The target, a DUF952 domain-containing protein from Pseudomonadota: MSKIVFKIVTVREWSKATIDGVYSGSADDRRDGFIHLSAQHQLPGTLEKHFKDKGDLVLIAFEASTLGPELKWEQSRGGDLFPHLYGNLSVSEAMWQRHLQNDENGIPRIEEEWFVC

The starting binder, a nanobody: EVQLVESGGGLVQAGGSLRLSCAASGSISDSLILRWYRQAPGKQRELVASILIGDVTVYVDSVKGRFTISRDNAENTLYLQMNSLKPEDTAVYYCWDQEDSPVNKSYWGQGTQVTVSS

Structure prediction before any mutation:
Amino acid sequence: MSKIVFKIVTVREWSKATIDGVYSGSADDRRDGFIHLSAQHQLPGTLEKHFKDKGDLVLIAFEASTLGPELKWEQSRGGDLFPHLYGNLSVSEAMWQRHLQNDENGIPRIEEEWFVC
Amino acid sequence: EVQLVESGGGLVQAGGSLRLSCAASGSISDSLILRWYRQAPGKQRELVASILIGDVTVYVDSVKGRFTISRDNAENTLYLQMNSLKPEDTAVYYCWDQEDSPVNKSYWGQGTQVTVSS
């Protein structure tokens, strides 16, 4: 299981969370009943599938151990386990935040150097 | 490493204005989050305003419409324009800078006193 998990949010969502102290999830997260997170290797697929041509996105990193027992790794199609948080993200527990810029195909770009082992 | 120095504080009558400055020793153009905090005597430090990358601004309700956060990347300076000041705005004001990096580093200024007399 990955030690670090990630959330992609809009700058406006994150701005509100930094005032509230917590992030309670996107509209989709609230419909599904948990916050959808990603492991590092899952980010390219998530960005392409769900965030293509979106602007003003921020990648937020969290240490999985700080999220407690409400973080569950659940299977999806293809056999991969995806991190689902049955709770809120605490802003004070964020490890770092990175603004995402889109590549020429409209896909938000991540840089390998951000994910120092 | 960034060092932050606040200035522009002082004594002002209620209804007055002050402009706080926070001079950075390094570049703030790469900062993900820049903020002003304040701490009144006997109280915990509280957020006042944030300016995020892309110049998205966020304010706490008690200062909305009265305070404006802004930055000048060429001068490496963060500002807080404070209008319609009230005695409850009396506090030490601190600037805060969080870098956009894979290892979160944040820097605090030493603070500047704002005193609003009734």

The site pairs a target helix, carrying Val11, Trp14, Ser15, Thr18 and Ile19, with a target strand running from Met95 to His99. At the start, binder Leu47 and Leu52 rest on the helix, while binder Leu32, Ile53, Asp100 and Pro102 meet the strand. Numbering is sequential along each chain and follows no antibody scheme.

All structures and effects described here come from computation, and none is measured experimentally. Each round mutates the working design, the best binder so far, and is compared with it.

## Round 1

What do Ile53Phe and Tyr59Phe do in CDR2?

The variant is predicted to bind worse. Ile53 rests against target His99, while Tyr59 has no steady partner. The variant cannot be placed reliably, so a poor fit of the larger ring at 53 is only an inference.

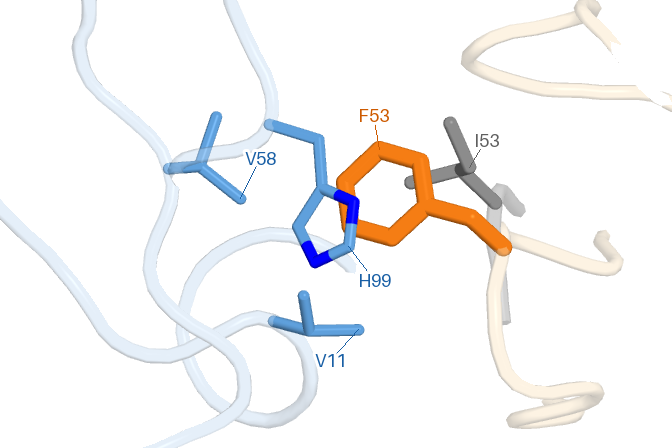
Ile53Phe, with the old side chain gray, the new one orange, and target Val11, Val58 and His99 blue. In every panel, a dashed line is a polar contact in that particular model; the discussion ignores those that don't recur across predictions.

## Round 2

How does the binder respond to Ile33Gln and Gly54Leu?

The predicted effect is negative. Ile33 in CDR1 grazes target Trp14, and Gly54 in CDR2 makes no lasting contact. Losing glycine's flexibility might strain the loop, but no dependable pose emerges to show it.

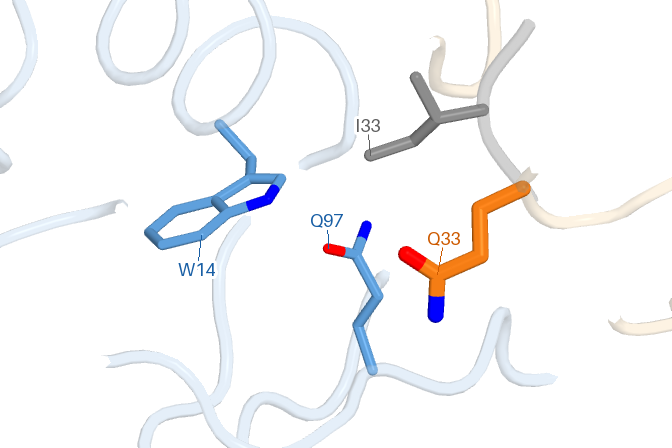
Ile33Gln with target Trp14 and Gln97.

## Round 3

What happens when CDR3 takes Ser101Glu and Pro102Glu?

They are predicted to weaken binding. Ser101 brushes target Trp96 and Arg98, and Pro102 lies against that arginine. Glutamates could in principle pair with it, but their placement is uncertain, and removing proline may loosen the loop.

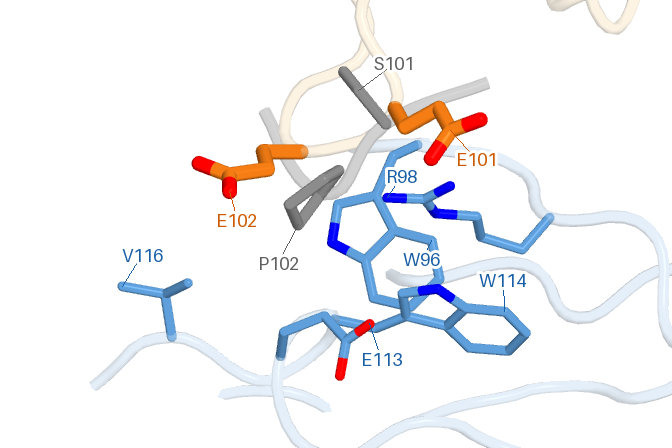
Ser101Glu and Pro102Glu with target Trp96, Arg98 and Glu113.

## Round 4

What about Ile33Lys with Leu52Val?

The pair is predicted to be damaging. Ile33 lightly touches target Trp14, and Leu52 covers target Val11 and Ser15. An added charge and a shorter side chain may cover the helix less well, though the new contacts are unresolved.

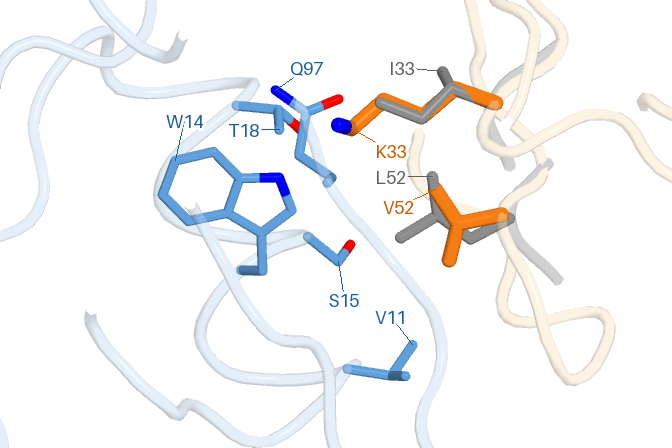
Ile33Lys and Leu52Val with target Val11, Trp14 and Ser15.

## Round 5

How do Arg35Lys and Ser101Ala fare?

This variant is predicted to bind worse. Arg35 in CDR1 just reaches target Thr18, and Ser101 skims the strand. Both mutations reduce the options for hydrogen bonding, a possible cause, but the variant has no trustworthy pose.

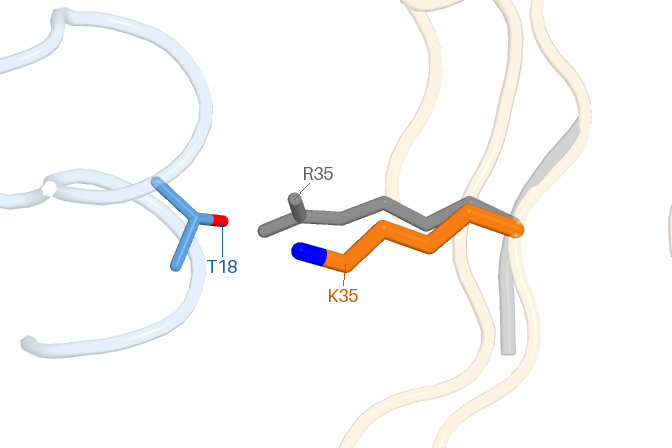
Arg35Lys with target Thr18.

## Round 6

What follows from Val56Ile and Gln98Ile?

Their predicted effect is negative. Val56 in CDR2 has no steady contact, and Gln98 in CDR3 grazes target Gln97. The new arrangement is uncertain, but an isoleucine side chain cannot hydrogen-bond, which may matter beside that polar target residue.

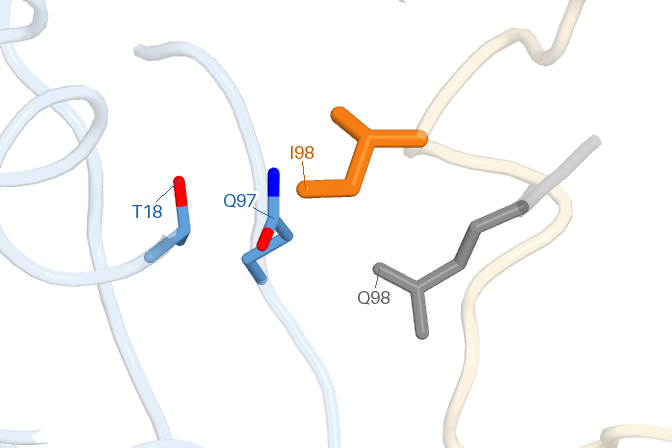
Gln98Ile with target Thr18 and Gln97.

## Round 7

What is the effect of Val58Pro and Lys105Asn?

They are predicted to weaken binding. Neither binder Val58 nor Lys105 holds the target steadily, and the variant cannot be positioned with confidence. The contacts do not explain this result.

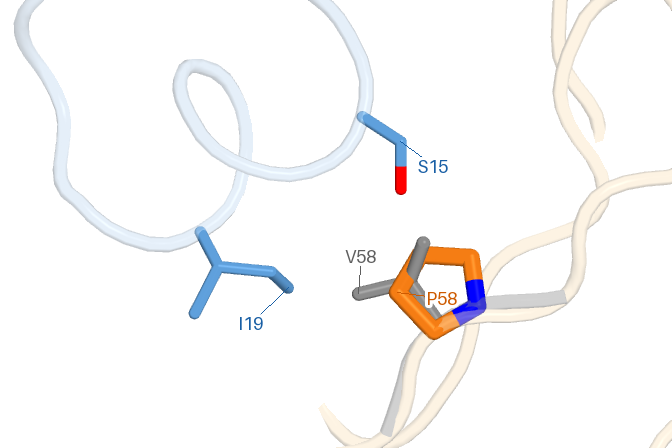
Val58Pro with target Ser15 and Ile19.

## Round 8

What if Arg35Lys comes with Pro102Arg?

The combination is predicted to be damaging. Arg35 sits by target Thr18, and Pro102 leans on target Arg98. An arginine replacing that proline could repel the like charge opposite, although no reliable structure shows this.

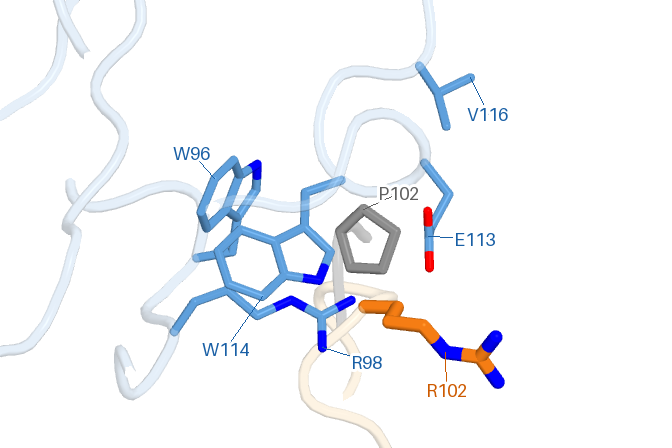
Pro102Arg with target Trp96, Arg98 and Glu113.

## Round 9

Where do Leu32Thr and Gln98Leu lead?

The result is predicted to bind worse. Both original residues meet target Gln97, Leu32 more firmly. Threonine offers less nonpolar surface and leucine lacks glutamine's amide; with the pose unsettled, either could be responsible.

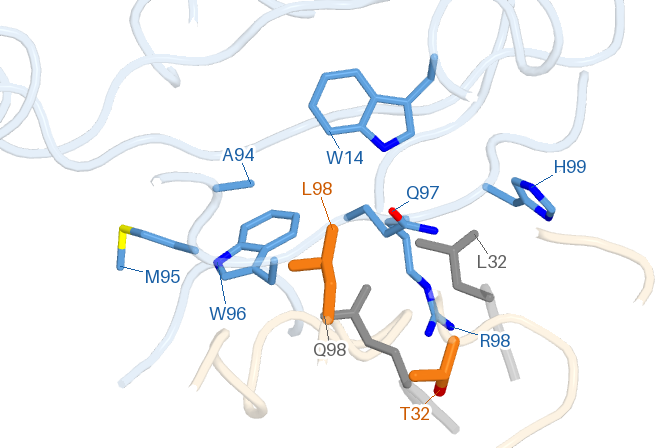
Leu32Thr and Gln98Leu with target Trp14, Gln97 and His99.

## Round 10

How do Leu52Phe and Asp100Leu affect binding?

They are predicted to weaken it. Leu52 lies on target Val11 and Ser15, and Asp100 against target Arg98. The ring may crowd the helix, or leucine may suit the arginine's polar surroundings poorly, but neither can be placed reliably.

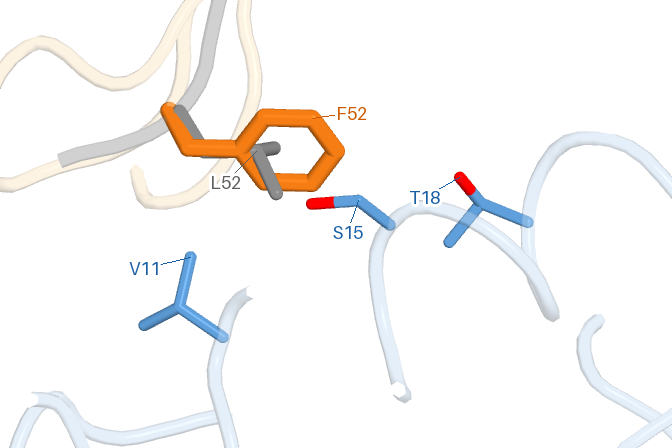
Leu52Phe with target Val11, Ser15 and Thr18.

## Round 11

What comes of Val56Ile with Asn104Asp?

The predicted effect is negative. Val56 has no regular partner, while Asn104 in CDR3 skims target Ala94 through Gln97. Aspartate's side chain cannot donate hydrogen bonds to the backbone there, a tentative explanation given the uncertain pose.

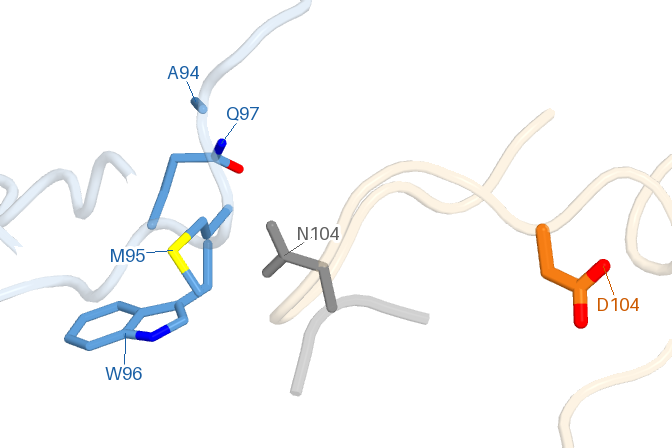
Asn104Asp with target Ala94, Met95, Trp96 and Gln97.

## Round 12

What do two aromatic mutations, Leu32Phe and Leu52Phe, bring?

Together they are predicted to be damaging. Leu32 meets target Gln97, and Leu52 meets the helix. No convincing pose emerges for the variant, perhaps because one or both rings are too bulky.

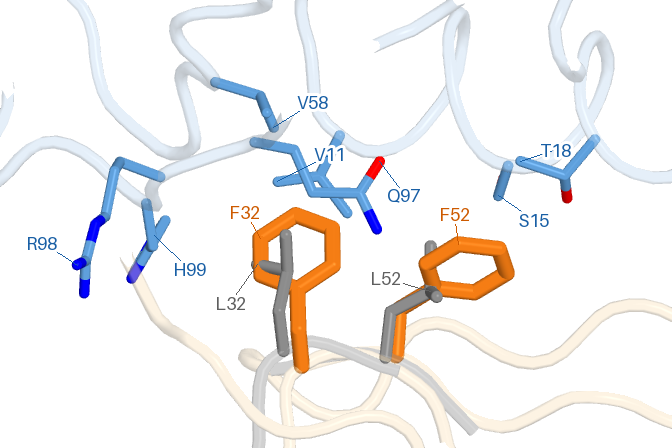
Leu32Phe and Leu52Phe with target Val11, Ser15, Val58 and Gln97.

## Round 13

How does the binder respond to Leu32Ile and Asp100Ser?

It is predicted to bind far better, and this variant replaces the starting sequence as the working design. Where Leu32 rests on target Gln97, Ile32 also reaches target Val58, Arg98 and His99. Position 100 trades packing against target Arg98 for a hydrogen bond between its backbone and that of target Gln97.

Isoleucine branches closer to the backbone and may fit this surface better, while a small, neutral serine may let CDR3 approach the strand. Their contributions cannot be separated.

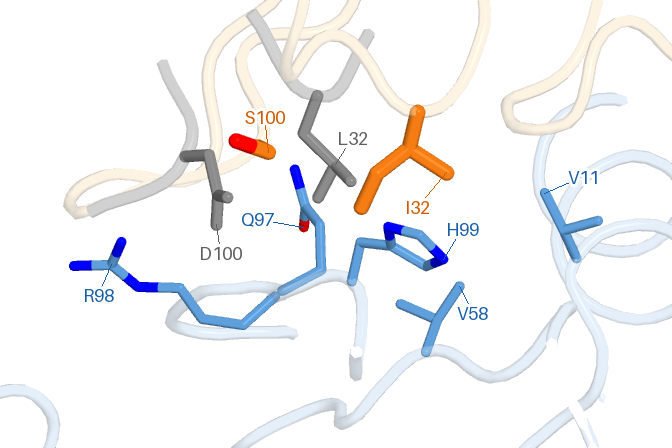
Leu32Ile and Asp100Ser with target Val58, Gln97, Arg98 and His99.

## Round 14

What happens with Ile33Gln and Val103Trp?

The predicted effect is strongly negative. In the working design, Ile33 rests on target Ser15 and Val103 brushes target Met95. Glutamine may give up nonpolar packing, or tryptophan may crowd the strand, but the new contacts remain unknown.

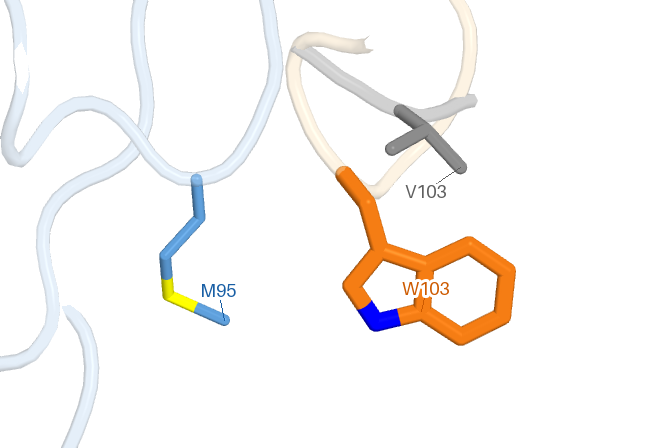
Val103Trp with target Met95.

## Round 15

What about Ile32Leu with Asn104Arg?

They are predicted to weaken binding greatly. Leu32 keeps target Val58 and Gln97 but loses target Arg98 and His99. Asn104 lightly touches target Val91 and Ala94, whereas Arg104 grazes target Ser92. Binder Ser100 also loses its backbone bond to target Gln97. This fits a preference for isoleucine at 32, though the long arginine may share the blame.

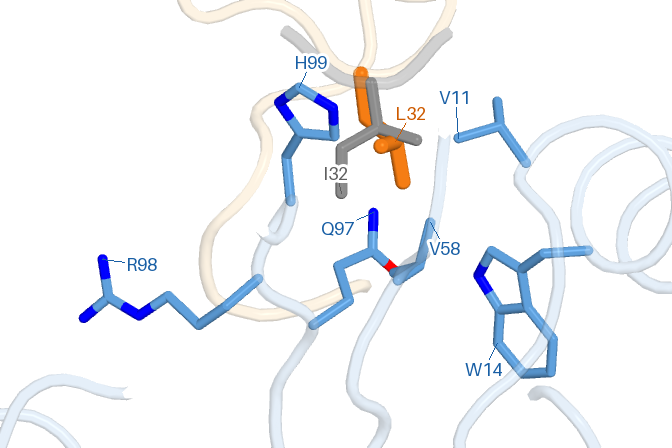
Ile32Leu with target Val58, Gln97, Arg98 and His99.

## Round 16

How do Val58Ala and Glu99Lys fare?

The pair is predicted to be highly advantageous, and both join the working design. Ala58 gives up a faint contact with target Arg12, while Lys99 keeps the backbone hydrogen bond that Glu99 makes to target Gln97.

The gains appear elsewhere. Binder Ile32 reaches target Val11, and binder Gln98 hydrogen-bonds to target Trp14 and settles against target Gln97, although Ser100 loses its backbone bond to that glutamine. The smaller side chain or the reversed charge may shift how the binder sits, but neither is tested alone.

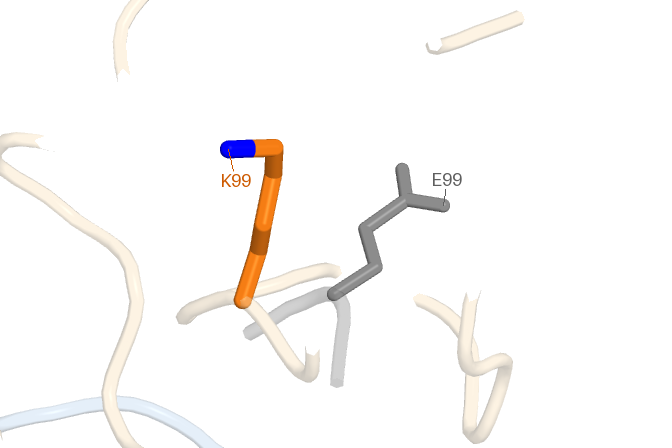
The binder mutation Glu99Lys in close-up.

## Round 17

What do Ile53Ser and Ser100Leu do?

The variant is predicted to bind far worse. Ile53 contacts target Val11 and His99, while Ser100 lies against target Arg98 and hydrogen-bonds to the backbone of target His99. Serine at 53 would offer less packing, and leucine at 100 has no hydroxyl. Both explanations are inferences, since the variant lacks a reliable pose.

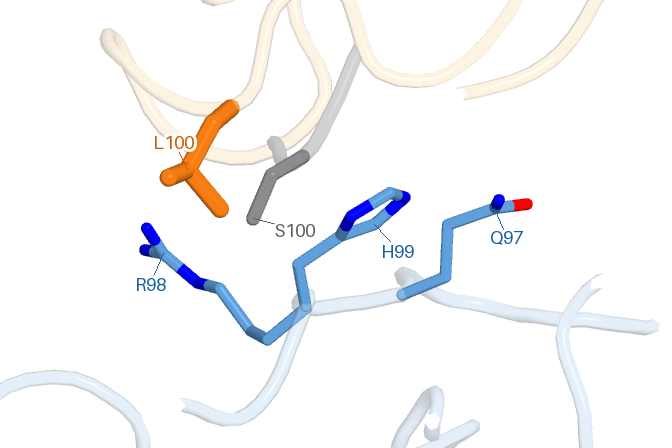
Ser100Leu with target Gln97, Arg98 and His99.

## What the target wants

The best design overall comes from round 16: EVQLVESGGGLVQAGGSLRLSCAASGSISDSIILRWYRQAPGKQRELVASILIGDVTAYVDSVKGRFTISRDNAENTLYLQMNSLKPEDTAVYYCWDQKSSPVNKSYWGQGTQVTVSS

It carries Leu32Ile, Val58Ala, Glu99Lys and Asp100Ser, and is predicted to bind far better than the start, with a confidently modelled interface.

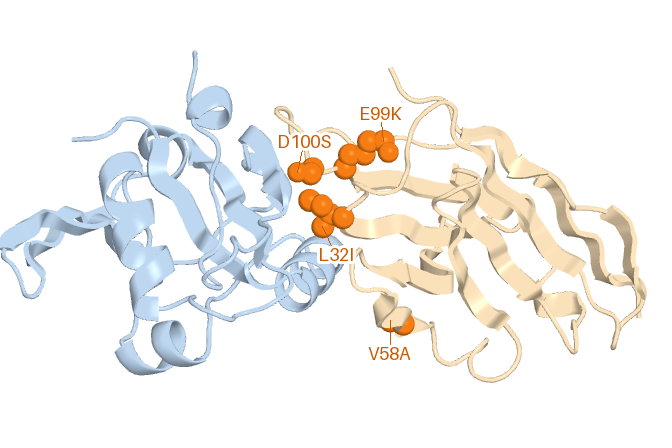
The final complex, with the target pale blue, the binder pale orange and the mutated side chains as orange spheres.

Around the helix, the predictions favor branched aliphatic side chains. Binder Ile32 and Ile53 each bridge target Val11 and His99, Ile33 and Leu52 cover target Ser15, and framework Leu47 meets target Ile19. Polar groups complete this face, with binder Arg35 hydrogen-bonding to target Ser15 and Thr18, and binder Gln98 to target Trp14.

Along the strand, they favor a CDR3 rich in hydrogen bonds. The backbones of binder Lys99, Ser101 and Val103 engage target Gln97, while Ser100 and Pro102 rest on target Arg98. Small polar residues reach the target's backbone: Ser100 at target His99, and Asn104 at target Val91, Ala94 and Met95.

The predictions disfavor variants with aromatic rings at binder positions 32, 52, 53 or 103, polar replacements at 32, 33 or 53, aliphatic ones at 98 or 100, and charges at 102 or 104. Because every mutation comes paired with another, these cautions remain provisional for any single position.